# Design review: a nanobody against a Chlorobiaceae phosphohistidine phosphatase

The target was a phosphohistidine phosphatase from Chlorobiaceae.

Target sequence: MKTIYLVRHAKSDWGSAHTSDFNRTLNERGMKAAPFMASLLKAQQVLPDLVISSPAIRAITTAEIFCDILGYPKEHIEKRMEIYEGGAGRLLAIVQHITDISTTAMIFGHNPTMTAFSNLLAGSGIDCLTTCGVVRIDLDIKTWSEADAETGKLAWYDFPKKHQEQG

Starting nanobody, numbered sequentially along the chain: EVQLLESGGGLVQPGGSLRLSCAASGFTFSVSWDSWVRQAPGKGPEWVSGIITSYGSTYYADSVKGRFTISRDNSKNTLYLQMNSLRAEDTAVYYCARFDLGRGFGGSDYRGQGTLVTVSS

The two are predicted to dock like this:
């Protein structure tokens, strides 16, 4: 069995006239949400053996915060421009080429691709993956090359607002 | 109850340095997201820097990266912000804030009263 965690980057600013989309950074809410969600995953003892991220600043920053809390070396994060530029098909190709020594991958990226890919793999029914939302998909496959439409099952979907403090 | 008290603000010339402190009391053991947020006159709050208390990982806004250093002395329950190479645009009220990562998301952080930093010739 293989497991994938799909993470949409945490909330970002719109950027200035001098900031490209690629270089947009997390805003204050995003900088709070990322360590919060990572701490929930840490409490569940989630530890990926492979982390892949879009190199866009908002995505790689989210990934680095997650890795710091989960105990994954930040220098080992694989950056893939295809996640920033491509759609669900390109993301599927990335997953199909993961080496089979890895069993648990965590992938950081952007909408609409993250939502579309979740629905492709697992028929998850998620309308719009929220910022810093985390989807776990369990795939009943022996090799990553077998990953394809409907080979996964949605295990759970979690996001910051689901844990709103009462009061 | 948790209280946060900022100090170390003042008037400084451009290029100068200041060290802000945030003394915390009423804490029990917890993992928290401790941060500095500033608010310049006529502007909304801007996150400056953060640290995860148990892991020591530090994070900076692009506007201050390389000039500011956040740190924490856990034995003194004190958060610091070392500010070097100060610029006029750093003028703001600086608040420390604590968000307990074991609580729910949303709601309010614990936040101090703020300390004024003025960078002027």
């Amino acid at each position: 069995m293989k497991t994938i965690y799909l993470v949409r980057h945490a909330k970002s600013d719109w950027g200035s006239a001098h900031t490209s989309d690629f270089n947009r950074t997390l805003n204050e809410r995003g900088m709070k949400a990322a360590p919060f969600m990572a701490s929930l995953l840490k409490a569940q003892q989630v530890l990926p053996d492979l982390v892949i991220s879009s190199p866009a600043i908002r995505a790689i920053t989210t990934a680095e915060i997650f890795c710091d809390i989960l105990g994954y070396p930040k220098e080992h994060i694989e950056k893939r421009m295809e996640i920033y530029e491509g759609g669900a098909g390109r993301l599927l190709a990335i997953v199909q080429h993961i080496t089979d020594i890895s069993t648990t991958a965590m992938i950081f990226g952007h909408n609409p691709t993250m939502t579309a890919f979740s629905n492709l793999l697992a028929g998850s029914g998620i309308d719009c993956l929220t910022t810093c939302g985390v989807v776990r998909i369990d795939l009943d496959i022996k090799t990553w090359s077998e990953a394809d439409a409907e080979t996964g099952k949605l295990a759970w979907y979690d996001f910051p607002k689901k844990h709103q403090e009462q009061g | 109850e948790v209280q946060l008290l900022e100090s170390g603000g003042g008037l400084v010339q451009p290029g100068g340095s200041l060290r802000l402190s945030c003394a915390a009391s009423g804490f029990t053991f917890s993992v928290s997201w401790d941060s500095w947020v500033r608010q310049a006159p006529g502007k909304g709050p801007e996150w400056v820097s953060g640290i995860i208390t148990s892991y020591g990982s530090t994070y900076y806004a692009d506007s201050v990266k390389g000039r500011f250093t956040i740190s924490r002395d856990n034995s003194k329950n004190t958060l610091y912000l070392q500010m070097n190479s100060l610029r006029a645009e750093d003028t703001a009220v600086y608040y420390c804030a604590r968000f307990d990562l074991g609580r729910g998301f949303g709601g309010s952080d614990y936040r101090g009263q703020g300390t004024l930093v003025t960078v002027s010739s």

Every structure and binding outcome described here came from computation, with no experimental measurement behind it.

## CDR2 and CDR3 at the target's acidic residues

The first variant, Y59S/R103Y, was predicted to diminish binding greatly, so the starting design remained the reference. In CDR2, Y59 had rested against target M31 and I65 and hydrogen-bonded to target D68, while R103 in CDR3 had formed a salt bridge with target E165. The variant could not be placed reliably. Serine lacks tyrosine's reach and tyrosine lacks arginine's charge, so either change could have been responsible.

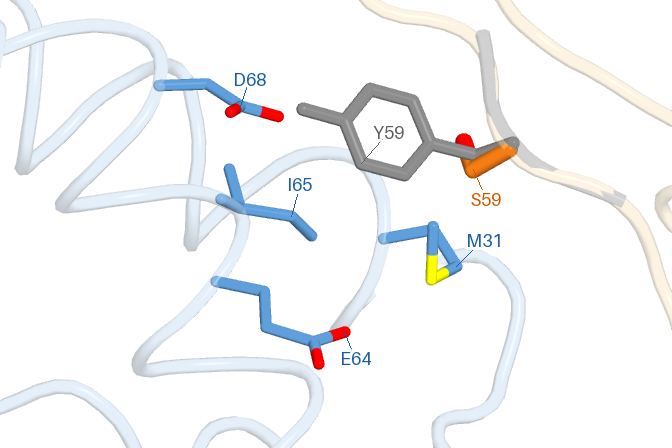
Y59S laid onto the reference pose near target M31, E64, I65 and D68, with the old side chain gray, the new one orange and target residues blue. The close-ups each come from a single predicted structure, whose polar contacts are dashed; the text counts only contacts that most of the models share.

## CDR1 against the target helix

With W33Y in CDR1, the modelled interface improved, and this variant became the reference. Tyrosine lay against the same helical target residues as tryptophan had: M31, K32 and P35. Elsewhere, binder G104 gained a backbone hydrogen bond to target E165, suggesting that the smaller ring let CDR3 settle more closely.

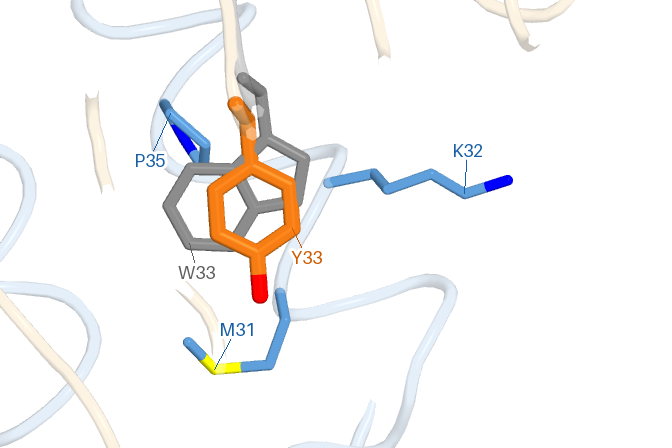
W33Y beside target M31, K32 and P35.

## Side chains along CDR2 and CDR3

G107A in CDR3 left predicted binding about the same and was not kept. Glycine had only grazed target E165, whereas alanine rested against it. A methyl group beside a charged loop residue apparently added little.

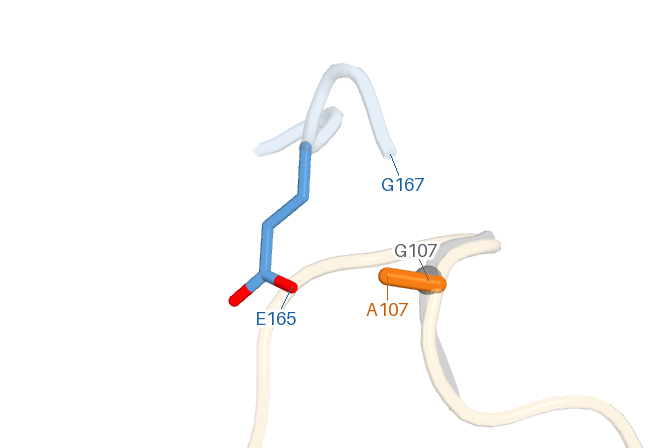
G107A near target E165 and G167.

L101W, also in CDR3, brought a large predicted loss. Leucine had fitted against the nonpolar helix surface at target P35 and F36, and the tryptophan variant had no dependable pose. The bulky indole probably needed more room than this site offered.

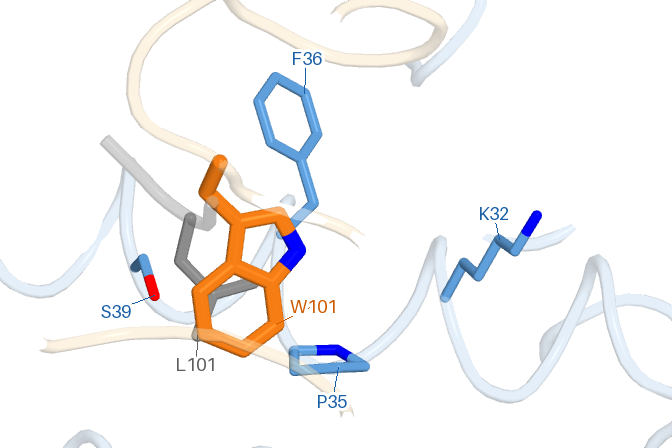
L101W with target K32, P35, F36 and S39.

The CDR2 variant Y55F/Y59F was far less likely to bind, by the model. Binder Y55 had contacted target I69, and binder Y59 had joined target M31, I65 and D68. Both rings survived, yet removing their hydroxyls left the binding mode uncertain. The missing hydrogen bond from position 59 to target D68 was the likelier cause, although neither change was tested alone.

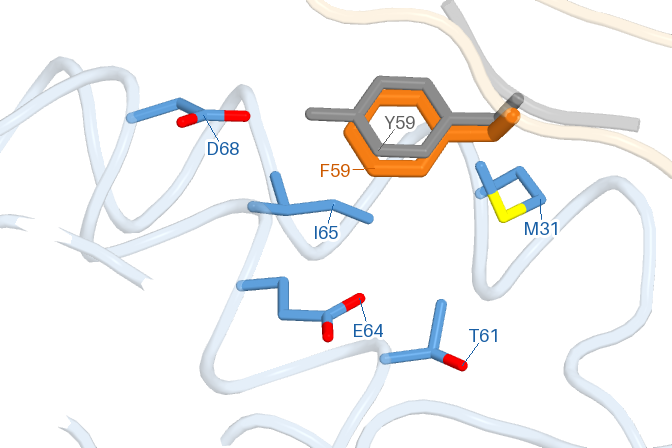
Y59F among target M31, T61, E64, I65 and D68.

The modelled interface deteriorated sharply with L101I/S108T in CDR3. Binder L101 had covered target P35 and F36, while binder S108 had no consistent partner, and the variant gave no trustworthy pose. Both changes put a branch next to the backbone, which could have spoiled the fit at 101, altered the loop at 108, or both.

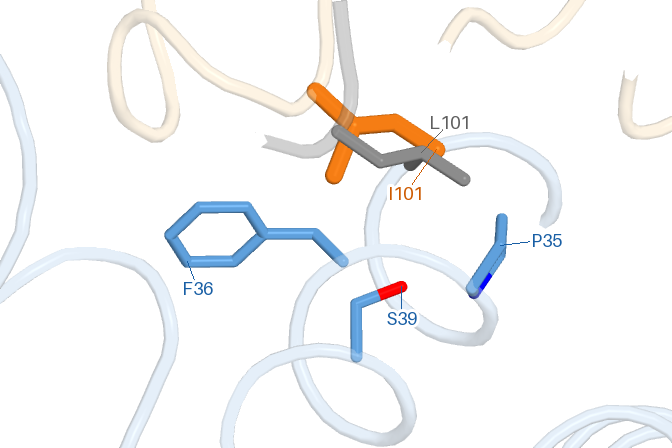
L101I facing target P35, F36 and S39.

On its own, Y59G was predicted to diminish binding severely. Glycine removed the ring that had met target M31 and I65 along with the hydroxyl that had reached target D68, and the complex could no longer be modelled with confidence. Together with the serine and phenylalanine variants, this suggested that the site favored the whole tyrosine.

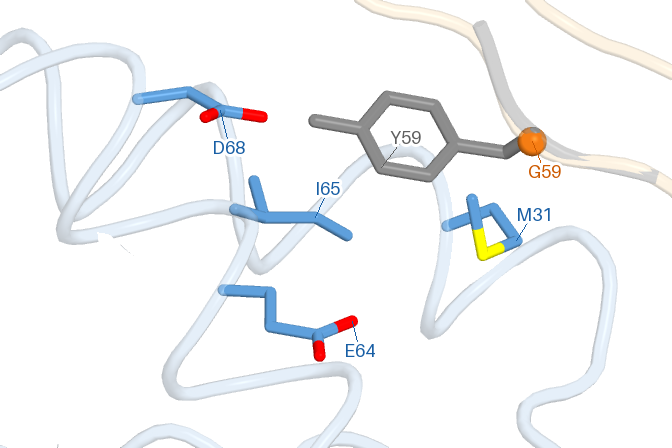
Y59G laid onto the reference pose, with target M31, E64, I65 and D68.

S108E produced a large predicted loss. Neither serine nor glutamate held a lasting contact with the target, but the backbone hydrogen bond from binder G104 to target E165 disappeared. The added negative charge may have repelled E165 or rearranged CDR3.

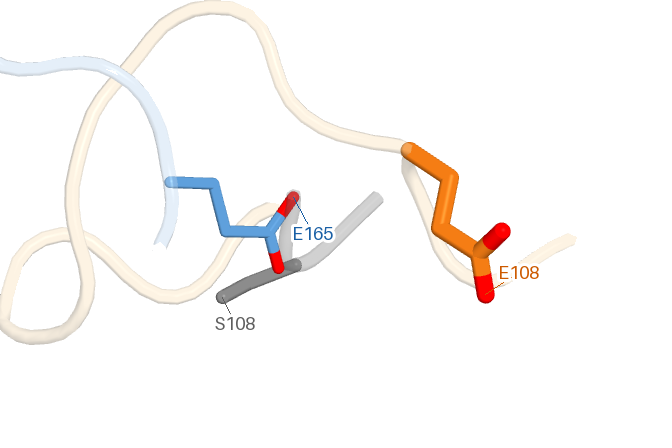
S108E near target E165, with the reference binder laid onto the variant's pose.

Y55W/R103N made binding much less likely in the model, leaving the W33Y design as the reference. There, binder Y55 leaned on target I69, and binder R103 now only brushed target F36 and E165. No reliable placement emerged for the variant. Excess bulk at 55 and lost positive charge at 103 were both plausible causes.

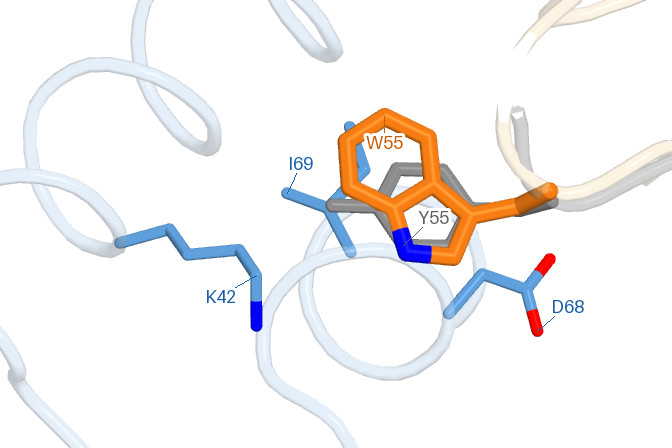
Y55W beside target K42, D68 and I69.

Y55L/F99M was predicted to boost binding, and both changes entered the reference. In CDR2, L55 kept the contact with target I69 and also reached target D68. In CDR3, M99 stayed against target K32 but gave up phenylalanine's contact with target F36. Slimmer aliphatic side chains may have fitted these helical surfaces more easily than rings, though the gain belonged to the pair.

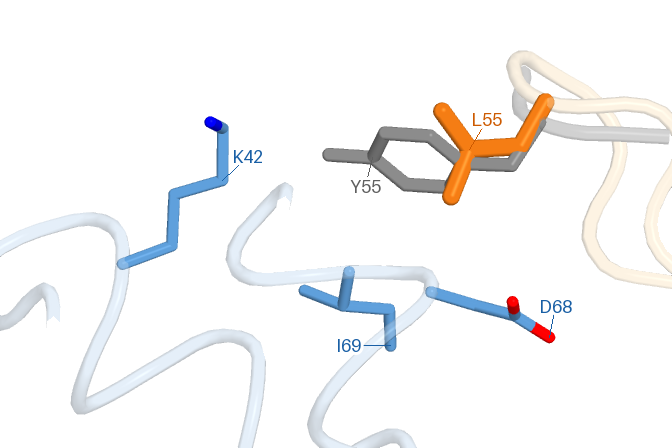
Y55L beside target K42, D68 and I69.

## The CDR1 loop

With Y33F, the modelled interface deteriorated, so tyrosine stayed. Phenylalanine still met target M31 and P35 but lost target K32. Both tyrosine and tryptophan had reached that lysine, which suggested that a polar group on the ring helped there, with tyrosine providing it at a more suitable size.

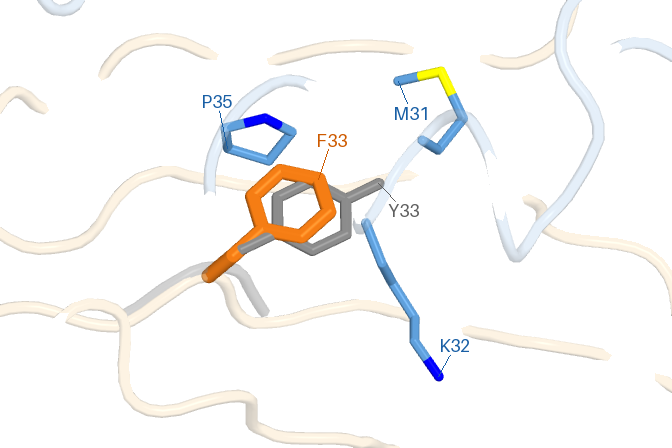
Y33F against target M31, K32 and P35.

V31N gave a predicted gain and was carried into the reference. Neither valine nor asparagine touched the target consistently, so the contacts did not explain the result.

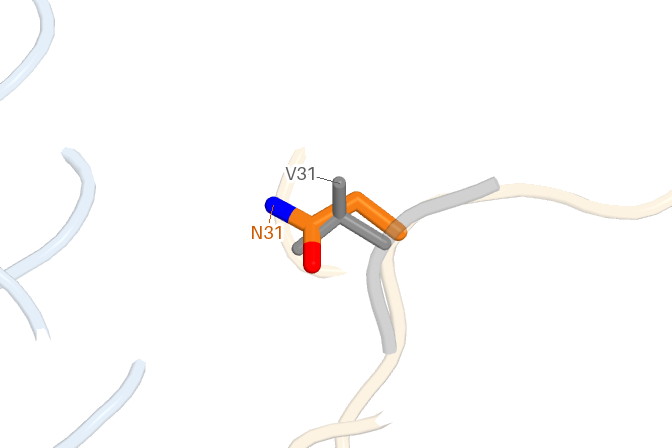
V31N, with no target residue close enough to be drawn.

## The CDR3 loop

The R103W variant was less likely to bind, by the model, and was set aside. Arginine had made glancing contact with target F36 and E165, while tryptophan only skimmed F36. A positive charge near the acidic E165 may have helped even without a steady salt bridge.

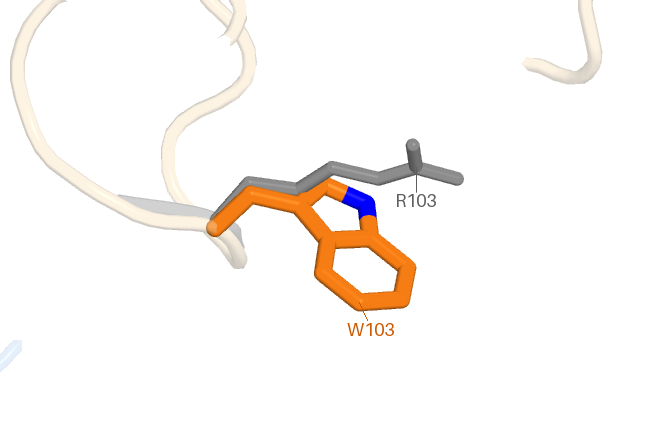
R103W, with no target residue near enough to appear.

M99Y was predicted to diminish binding, and methionine was retained. Tyrosine kept the contact with target K32 and restored one with target F36. Binder R103 also regained its salt bridge to target E165, and binder R111 no longer sat near the like charge of target K32. These seemingly favorable differences did not account for the loss.

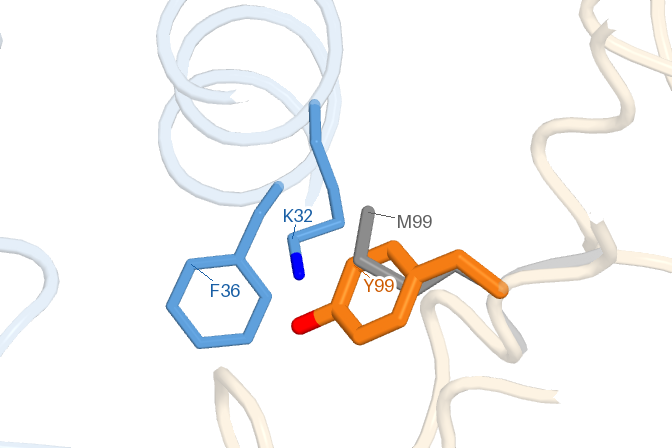
M99Y next to target K32 and F36.

G104I led to a large predicted loss and was not adopted. The backbone hydrogen bond to target E165 gave way to a faint contact with target L40, and the nanobody shifted. Binder S57 came away from target D68, and binder F105 from target R29 and K32. Glycine probably allowed a close approach or a backbone shape that branched isoleucine could not match.

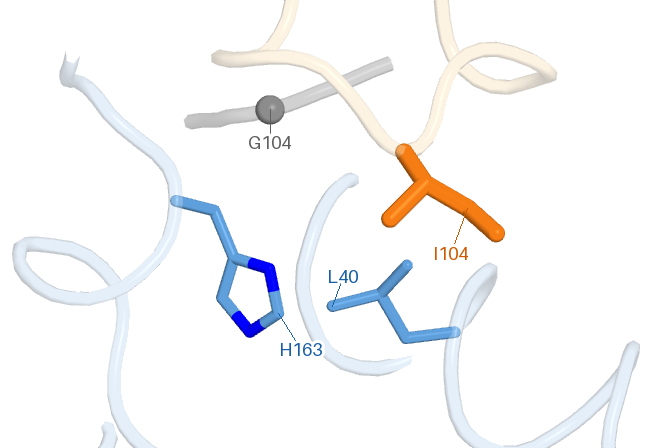
G104I near target L40 and H163, with the reference binder laid onto the variant's pose.

## The whole interface

The best design carried V31N/W33Y/Y55L/F99M. Its interface was modelled with confidence, and it was predicted to be far more likely to bind than the start.

Final nanobody: EVQLLESGGGLVQPGGSLRLSCAASGFTFSNSYDSWVRQAPGKGPEWVSGIITSLGSTYYADSVKGRFTISRDNSKNTLYLQMNSLRAEDTAVYYCARMDLGRGFGGSDYRGQGTLVTVSS

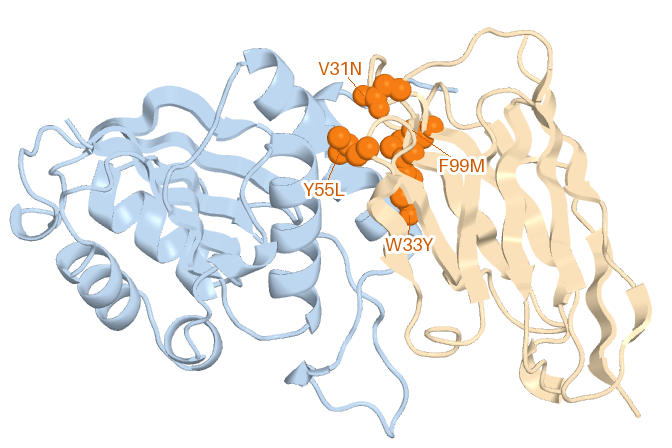
The final complex, with the target pale blue, the binder pale orange and side chains that differ from the start as orange spheres.

Against the target's helices, the predictions favored two binder tyrosines: Y33 over target M31, K32 and P35, and Y59 over target M31 and I65 with a hydrogen bond to D68. They favored leucine at binder 101 for target P35 and F36, and the aliphatic pair L55 and M99 for target I69 and K32, respectively. Near target E165, they preferred glycine at binder 104 and arginine at 103. Asparagine outranked valine at binder 31 without a steady contact.

Other modelled contacts were never tested by substitution. Binder F105 lay between the target's R29 to F36 stretch and its P160, H163 and Q164, with backbone hydrogen bonds to target H163 and E165. Binder D109 and R111 formed salt bridges with target K32 and E28, respectively. Framework V37 and W47 also met target E28, while binder I52 and S57 reached target I69 and D68.

The predictions argued against removing the side chain at binder 59 or the hydroxyl at 33, and against tyrosine at 99, tryptophan at 101 or 103, isoleucine at 104 and glutamate at 108. Overall, they favored close-fitting side chains and an undisturbed CDR3 backbone over extra bulk or added contacts alone.